# Reshaping an antibody interface with a Streptomyces DUF5133 protein

The starting design is an antibody Fv that sits against the helices and N-terminal loop of a DUF5133 domain-containing protein from Streptomyces. Every structure and every effect on binding described here comes from computation, with no experiment behind it.

Target sequence: MLMPHPEVLRRLLAEYEAAAVDEPAGATGEPGPRTRDLAYTLCVSTGTRDVRRALEAARRQLADALEPAPVPGGAHAGVAD

Starting design: VH: QVQLQESGPGLVKPSETLSLTCTVSGFSITLSIWHWVRQAPGKGLEWLGVILPNGFSQYNTPFTSRLTISVDTSKNQFSLKLSSVTAADTAVYYCARDTSGEFEHWGQGTLVTVSS VL: EIVLTQSPDFQSVTPKEKVTITCRASQSVSKYLHWYQQKPDQSPKLLIKHASESVSGIPSRFSGSGSGTDFTLTINSLEAEDAATYYCQQSQGLPSTFGQGTKLEIK

The two are predicted to dock like this:
């Protein structure tokens, strides 16, 4: 059985935040590997181009209980921002 | 420590449905993006489709009418069904984890032969 | 669909020499180009991600370069174990696509 989208998004957000705490940013601010992987999954799952926008979209969706139309692949920046 | 393993029948009759399951261990299926890729004997790699944590899927154009990819979060598995198979669908089928667009983790592959 | 064209299709190479394999995309894929090695009866193995990023556990003789439409995989000081087929893959757009492969043999 598929998980409801809000629960999947809540778990992704929680895991991203945990990874960001556990993995210090590099010398130039780049995220660690788990943080980067989760940021990518968040971006694709929210149809956004960077993790800041993905976090905003995820939090908004959890507050509203609405499902976005995800856009996998494409010109996503991932962790660059 | 992330491991993927394909399972399913190795022989399928023409016109029937090919059905495979990828079992994921060491990582939650809800935290990543998952793909199916196949390789006909002696040929290159062919991307079949993708499924996102929310259940959204998209298929390579030649397969849009025959292919279904689905998830079972309770079993930590995702699956492939390809209907109306012919000998051209004989291939090694791989499942893969998409980490940042690249496929870092692959199953070992399973050969499916379409034959009477 | 973004077509990836590899060159050469096949190359026979002497150990310890430098090998280059190219991948050309039919439209820009930015840095979202990845390289795989596949030996007979094995799954593909990721060598290089995002055009030039190293992958843990991959020998340093493998390197990648390029962006946009033109990409190169380089193997410095080829070893016998590097005999394999090499593929590029783009993740800029769906469908994700692979190059046709480059088979590398050791003389």
């Amino acid at each position: 059985m598929l998980m409801p989208h809000p629960e999947v998004l809540r778990r992704l957000l929680a895991e991203y935040e945990a990874a960001a705490v556990d993995e210090p940013a590099g010398a130039t601010g780049e995220p660690g590997p788990r943080t980067r992987d989760l940021a990518y999954t968040l971006c694709v799952s929210t149809g956004t181009r960077d993790v800041r926008r993905a976090l905003e979209a995820a939090r908004r969706q959890l507050a509203d209980a609405l499902e976005p139309a995800p856009v996998p692949g494409g010109a996503h920046a991932g962790v660059a921002d | 420590q992330v491991q993927l393993q394909e399972s399913g029948p190795g022989l399928v009759k023409p016109s029937e449905t090919l059905s495979l399951t990828c079992t994921v261990s060491g990582f939650s299926i809800t935290l990543s993006i998952w793909h199916w890729v196949r390789q006909a004997p002696g040929k290159g790699l062919e991307w079949l489709g993708v499924i996102l944590p929310n259940g959204f899927s998209q298929y390579n154009t030649p397969f849009t009418s025959r292919l279904t990819i689905s998830v079972d979060t309770s079993k930590n598995q995702f699956s492939l069904k390809l209907s109306s198979v012919t000998a051209a669908d004989t291939a090694v089928y791989y499942c893969a984890r998409d980490t940042s667009g690249e496929f870092e983790h692959w199953g070992q592959g399973t050969l499916v032969t379409v034959s009477s | 669909e973004i077509v990836l064209t590899q060159s050469p299709d096949f190359q026979s190479v002497t150990p310890k020499e430098k090998v280059t394999i190219t991948c050309r995309a039919s439209q820009s894929v930015s840095k979202y180009l990845h390289w795989y090695q596949q030996k007979p009866d094995q799954s593909p193995k990721l060598l290089i991600k995002h055009a030039s990023e190293s992958v843990s556990g991959i020998p340093s003789r493998f390197s990648g370069s390029g962006s946009g439409t033109d990409f190169t995989l380089t193997i410095n000081s080829l070893e016998a174990e590097d005999a394999a087929t090499y593929y590029c893959q783009q993740s800029q757009g769906l469908p994700s696509t692979f190059g046709q492969g480059t088979k590398l043999e050791i003389k």

Binder residues are marked VH or VL and numbered sequentially along each chain. VH L31 lies against target R11, L12 and E15, while VH I33 and L52 meet target V44. CDR-H3 engages target D37 and Y40, and the VH framework touches the target's N-terminus. VL adds a salt bridge to target R36 and contacts with the target's C-terminal tail.

Each variant is built on the parent sequence, the best design so far, and compared with it.

## 1. VH L52M

VH L52, in CDR-H2, rests against target V44, P70 and P72. Replacing it with methionine brings a predicted loss. The variant cannot be placed reliably on the target, but branched leucine may fit this nonpolar patch better than a longer, more flexible chain.

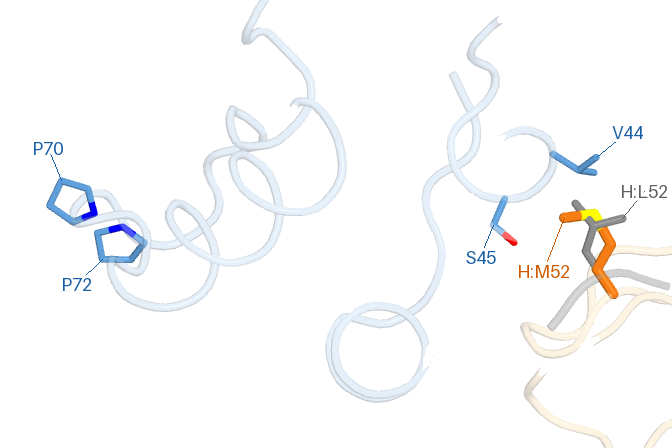
VH L52M near target V44, S45, P70 and P72, with the old side chain gray, the new one orange and target residues blue. Only one of the repeated predictions is pictured each time, with dashes for its possible hydrogen bonds; the discussion ignores those that don't recur across predictions.

## 2. VH T30W and I33Y

Two CDR-H1 residues become aromatic: VH T30, which touches target M3, and VH I33, which covers target Y40, T41 and V44. The variant ranks lower. Its pose is uncertain, and although either ring could crowd the interface, their effects cannot be separated.

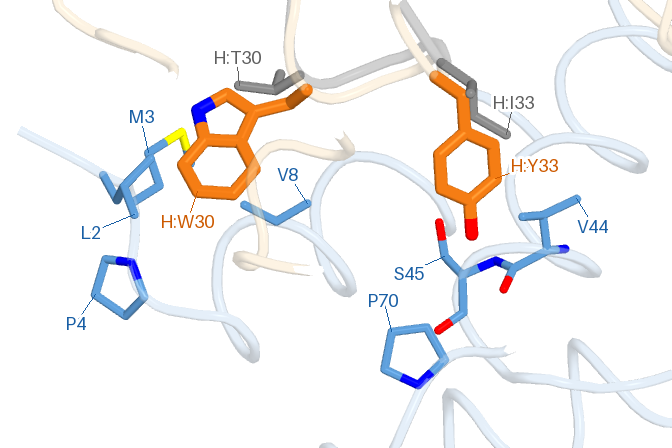
VH T30W and I33Y laid onto the parent's pose, near target M3, V8, V44 and S45.

## 3. VH D98E

In CDR-H3, VH D98 lies against target Y40 and hydrogen-bonds to it. Glutamate keeps the charge and adds a methylene group. The result is a predicted loss, with no dependable pose. The hydrogen bond may need the shorter reach of aspartate, since even a conservative change moves the bonding atoms.

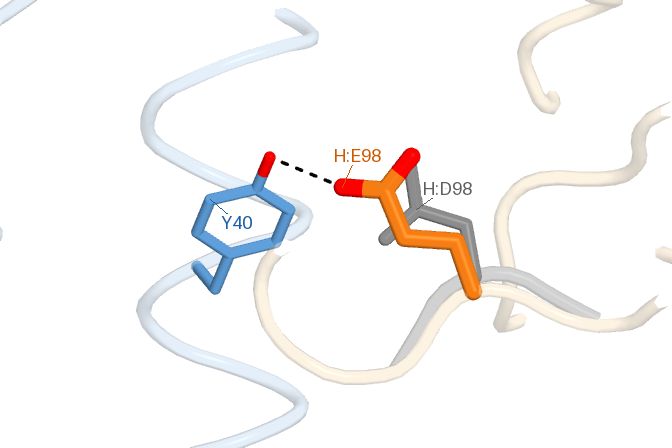
VH D98E beside target Y40.

## 4. VH I33H and S100L

Histidine replaces VH I33 over target Y40, T41 and V44, and leucine replaces CDR-H3 residue VH S100, which grazes target D37 and Y40. This pair ranks below the parent sequence. The new contacts are unresolved. A polar ring may suit target V44 poorly, or leucine may be an unfavorable neighbor for charged target D37.

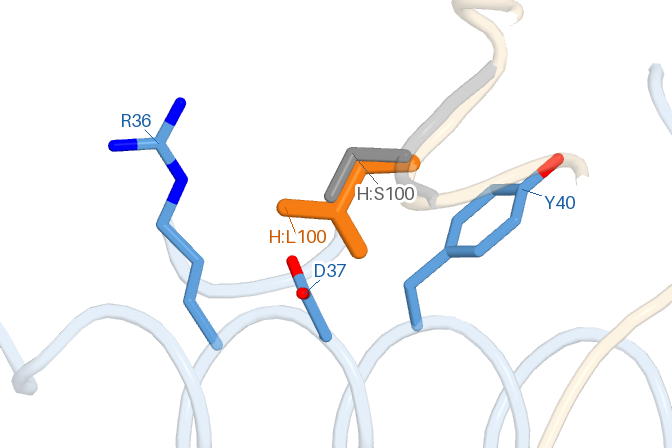
VH S100L laid onto the parent's pose, beside target R36, D37 and Y40.

## 5. VL Y32D and Q92R

VL Y32, in CDR-L1, brushes target H76 and A77. VL Q92, in CDR-L3, touches target A75 and shares a backbone hydrogen bond with target G74. Changing them to aspartate and arginine, respectively, yields a predicted gain, and both enter the parent sequence.

The pose shifts. VL D32 has no lasting contact, and VL R92 sits near target R49, a like charge. Packing is also lost between VH T73 and target M3, and between VL L94 and target P72. These contacts do not explain the gain, and neither change can be credited alone.

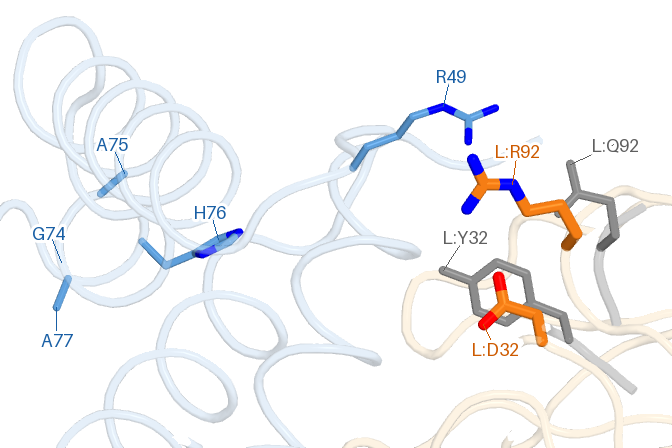
VL Y32D and Q92R with target R49, G74, A75, H76 and A77.

## 6. VH S57A

VH S57, in CDR-H2, makes no consistent contact with the target. Removing its hydroxyl leaves the ranking essentially unchanged, so the parent sequence stays. Alanine is equally unengaged, suggesting that the hydroxyl matters little to the interface.

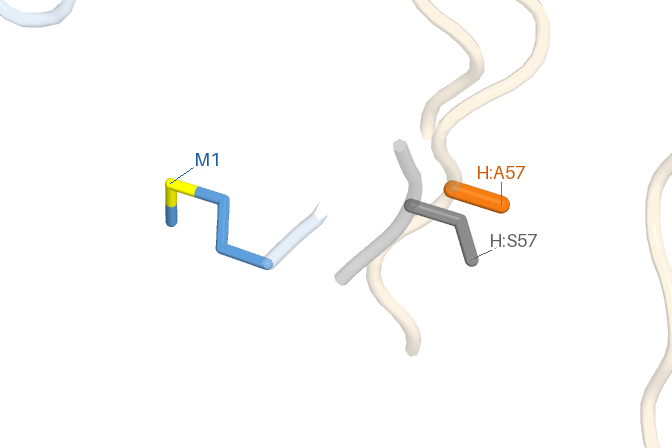
VH S57A with target M1.

## 7. VL H50R and E53Y

Both changes fall in CDR-L2, where VL H50 lightly touches target R36 and VL E53 forms a salt bridge with it. A large predicted loss follows, and no reliable pose emerges. Adding a positive charge while removing a negative one probably makes this loop repel the target arginine, though the added bulk could also matter.

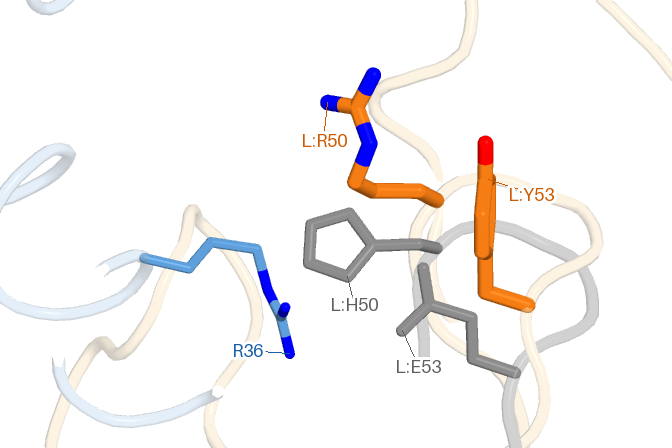
VL H50R and E53Y around target R36.

## 8. VH S57A and S100Q

The alanine change at noncontacting VH S57 returns, now with glutamine at VH S100, which rests on target Y40 in the current parent sequence. The variant ranks higher, and both changes are carried forward.

VH Q100 lies along target R36 and Y40 and hydrogen-bonds to target D37, while VH A57 remains unengaged. Because VH S57A alone was neutral, glutamine is the likely source of the gain: it offers length for packing and an amide to pair with the acid, which leucine lacks.

Elsewhere, VH L31 gains contacts with target L38 and T41, and VH N54 gains a hydrogen bond to target H5. VH I33 leaves target Y40, and VH T99 leaves target D37. The VL E53 salt bridge goes too, so it appears dispensable in this pose.

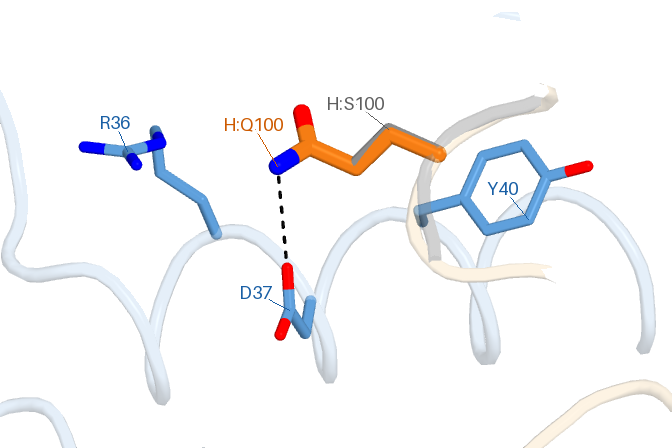
VH S100Q with target R36, D37 and Y40, the old binder laid onto the new pose.

## 9. VH I33L and L52F

VH I33 now touches target T41 and V44, and VH L52 also meets that valine. Leucine moves the branch point of the first, and phenylalanine enlarges the second. Together they rank far lower, leaving the binding geometry uncertain. Both remain hydrophobic, which suggests that shape matters at this patch.

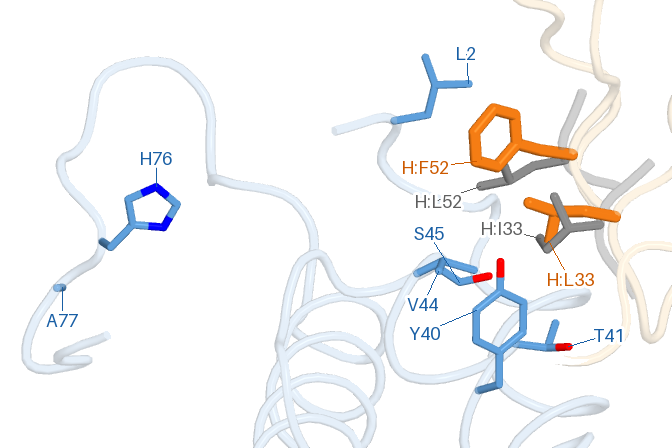
VH I33L and L52F near target Y40, T41, V44 and S45.

## 10. VH T30V

VH T30 contacts target M3 and, in this parent sequence, hydrogen-bonds to target R11. Valine exchanges its hydroxyl for a methyl group. This gives a predicted gain and joins the parent sequence.

VH V30 nestles against both target M3 and R11, while VH L31 loses its contact with that arginine. Methionine and the aliphatic stem of arginine offer nonpolar surface, so compact packing plausibly outweighs the lost hydrogen bond. The earlier tryptophan may have been too large.

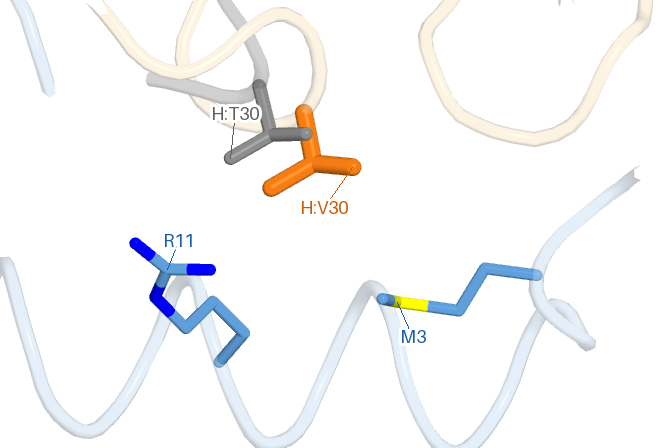
VH T30V beside target M3 and R11.

## 11. VH F56I and D98P

Isoleucine replaces VH F56, a CDR-H2 residue now without a stable contact, and proline replaces VH D98, a hydrogen-bond partner of target Y40. The predicted loss is large.

VH I56 only skims target L2. VH P98 still touches target Y40, but the hydrogen bond is gone, as are contacts from VH V30 to target M3, VH L31 to target L38 and VH D72 to target M1. New packing by VH L31 and I33 apparently fails to compensate. The missing bond and proline's rigid backbone are plausible causes, though VH F56I may contribute.

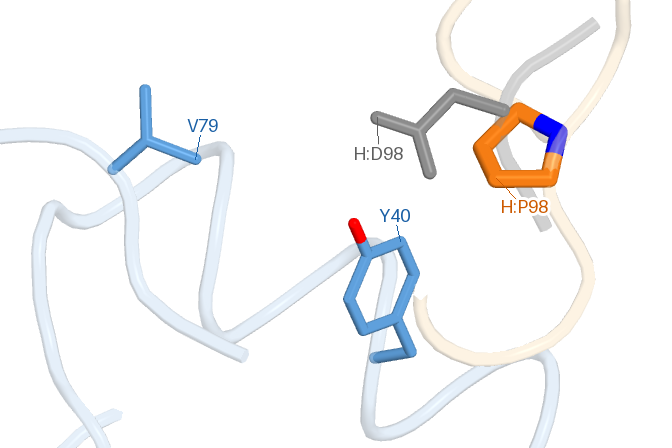
VH D98P with target Y40 and V79.

## 12. VH H35W and T99Y

VH H35, in CDR-H1, has no persistent target contact, while VH T99, in CDR-H3, sits against target D37. With tryptophan and tyrosine in their places, the design ranks far lower. No trustworthy pose shows why. Tryptophan could disturb packing between VH and VL, or tyrosine could crowd the target helix.

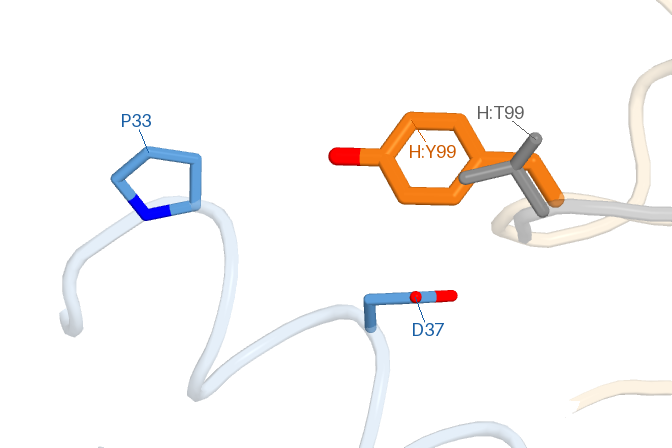
VH T99Y near target P33 and D37.

## 13. VH S28Y and G55T

VH S28, in CDR-H1, just reaches target R11, and VH G55, in CDR-H2, just reaches target L2. Enlarging both produces a large predicted loss.

VH Y28 leans on target R11, and VH T55 finds no steady partner. The pose shifts: VH L31, I33 and F56 gain contacts, but VH V30 loses target M3 and R11, and VH L52 loses target V44. Tyrosine may displace more useful packing, or threonine may strain a turn that favors glycine.

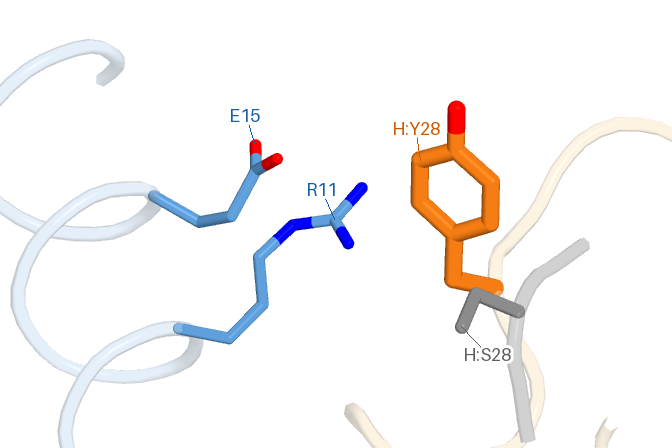
VH S28Y near target R11 and E15.

## 14. VH L31G and Q100G

VH L31 lies against target E15 and L38, with its backbone bonded to target T41, while VH Q100 spans target R36, D37 and Y40. Turning both into glycine ranks far below the parent sequence. The pose is unresolved, but stripping these side chains probably removes useful packing and loosens both loops.

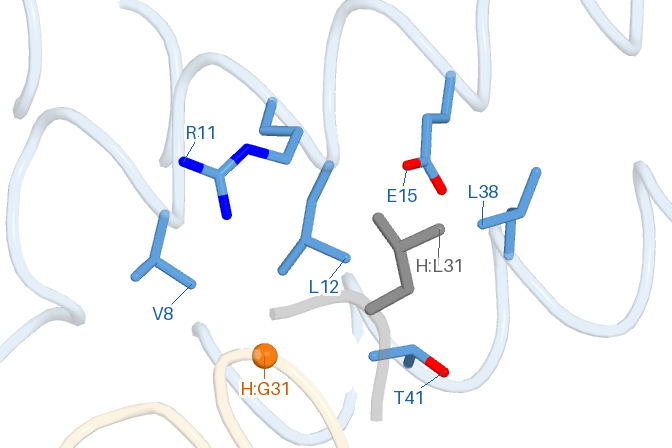
VH L31G among target V8, R11, L12, E15, L38 and T41.

## 15. VH S28Q

Glutamine extends VH S28, which has only glancing contact with target R11. The ranking stays about level, and the change is not kept. VH Q28 hydrogen-bonds to target R11, and VH V30 picks up target V8. The new bond may only repay the cost of displacing water and ordering flexible side chains.

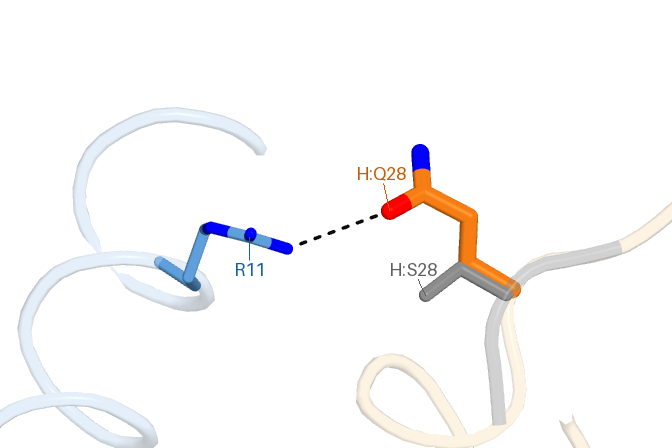
VH S28Q beside target R11.

## The resulting design

Variant 10 is the best overall, carrying VH T30V, S57A and S100Q with VL Y32D and Q92R. It ranks far higher than the start, and its interface is predicted with moderate confidence.

Final sequence: VH: QVQLQESGPGLVKPSETLSLTCTVSGFSIVLSIWHWVRQAPGKGLEWLGVILPNGFAQYNTPFTSRLTISVDTSKNQFSLKLSSVTAADTAVYYCARDTQGEFEHWGQGTLVTVSS VL: EIVLTQSPDFQSVTPKEKVTITCRASQSVSKDLHWYQQKPDQSPKLLIKHASESVSGIPSRFSGSGSGTDFTLTINSLEAEDAATYYCQQSRGLPSTFGQGTKLEIK

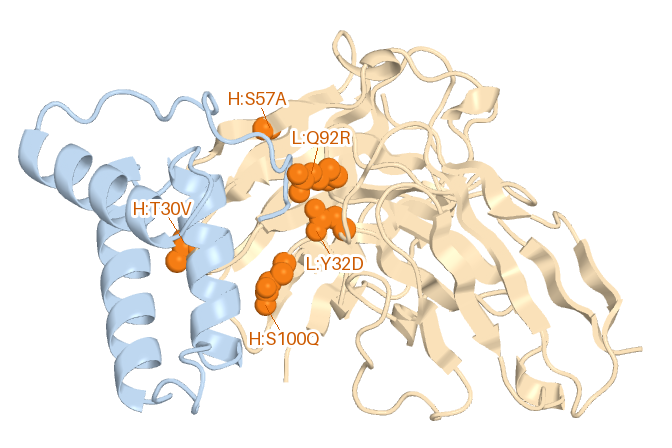
The final complex, with the target pale blue, the binder pale orange and side chains that differ from the start as orange spheres.

## What this target wants from a binder

The predictions favor an interface carried by VH. Around target R36, D37 and Y40, they favor polar groups with suitable reach: a short aspartate at VH 98 and a longer glutamine at VH 100, supported by VH T99 and the backbone of VH G101.

Elsewhere they favor aliphatic packing, with valine at VH 30 against target M3 and R11, leucine at VH 31 against target E15 and L38, and VH I33 and L52 at target V44. Hydrogen bonds from VH N54 to target H5, and from VH D72 and T73 to the target's N-terminal backbone, complete the site. The paired VL changes are also favored, for reasons that remain unclear.

The predictions disfavor lengthening VH 52 or 98. Paired changes also argue, less specifically, against bulky aromatics in the VH contact loops, proline at VH 98, glycine at VH 31 and 100, and a more positive CDR-L2 near target R36. An added hydrogen bond alone does not ensure a predicted gain.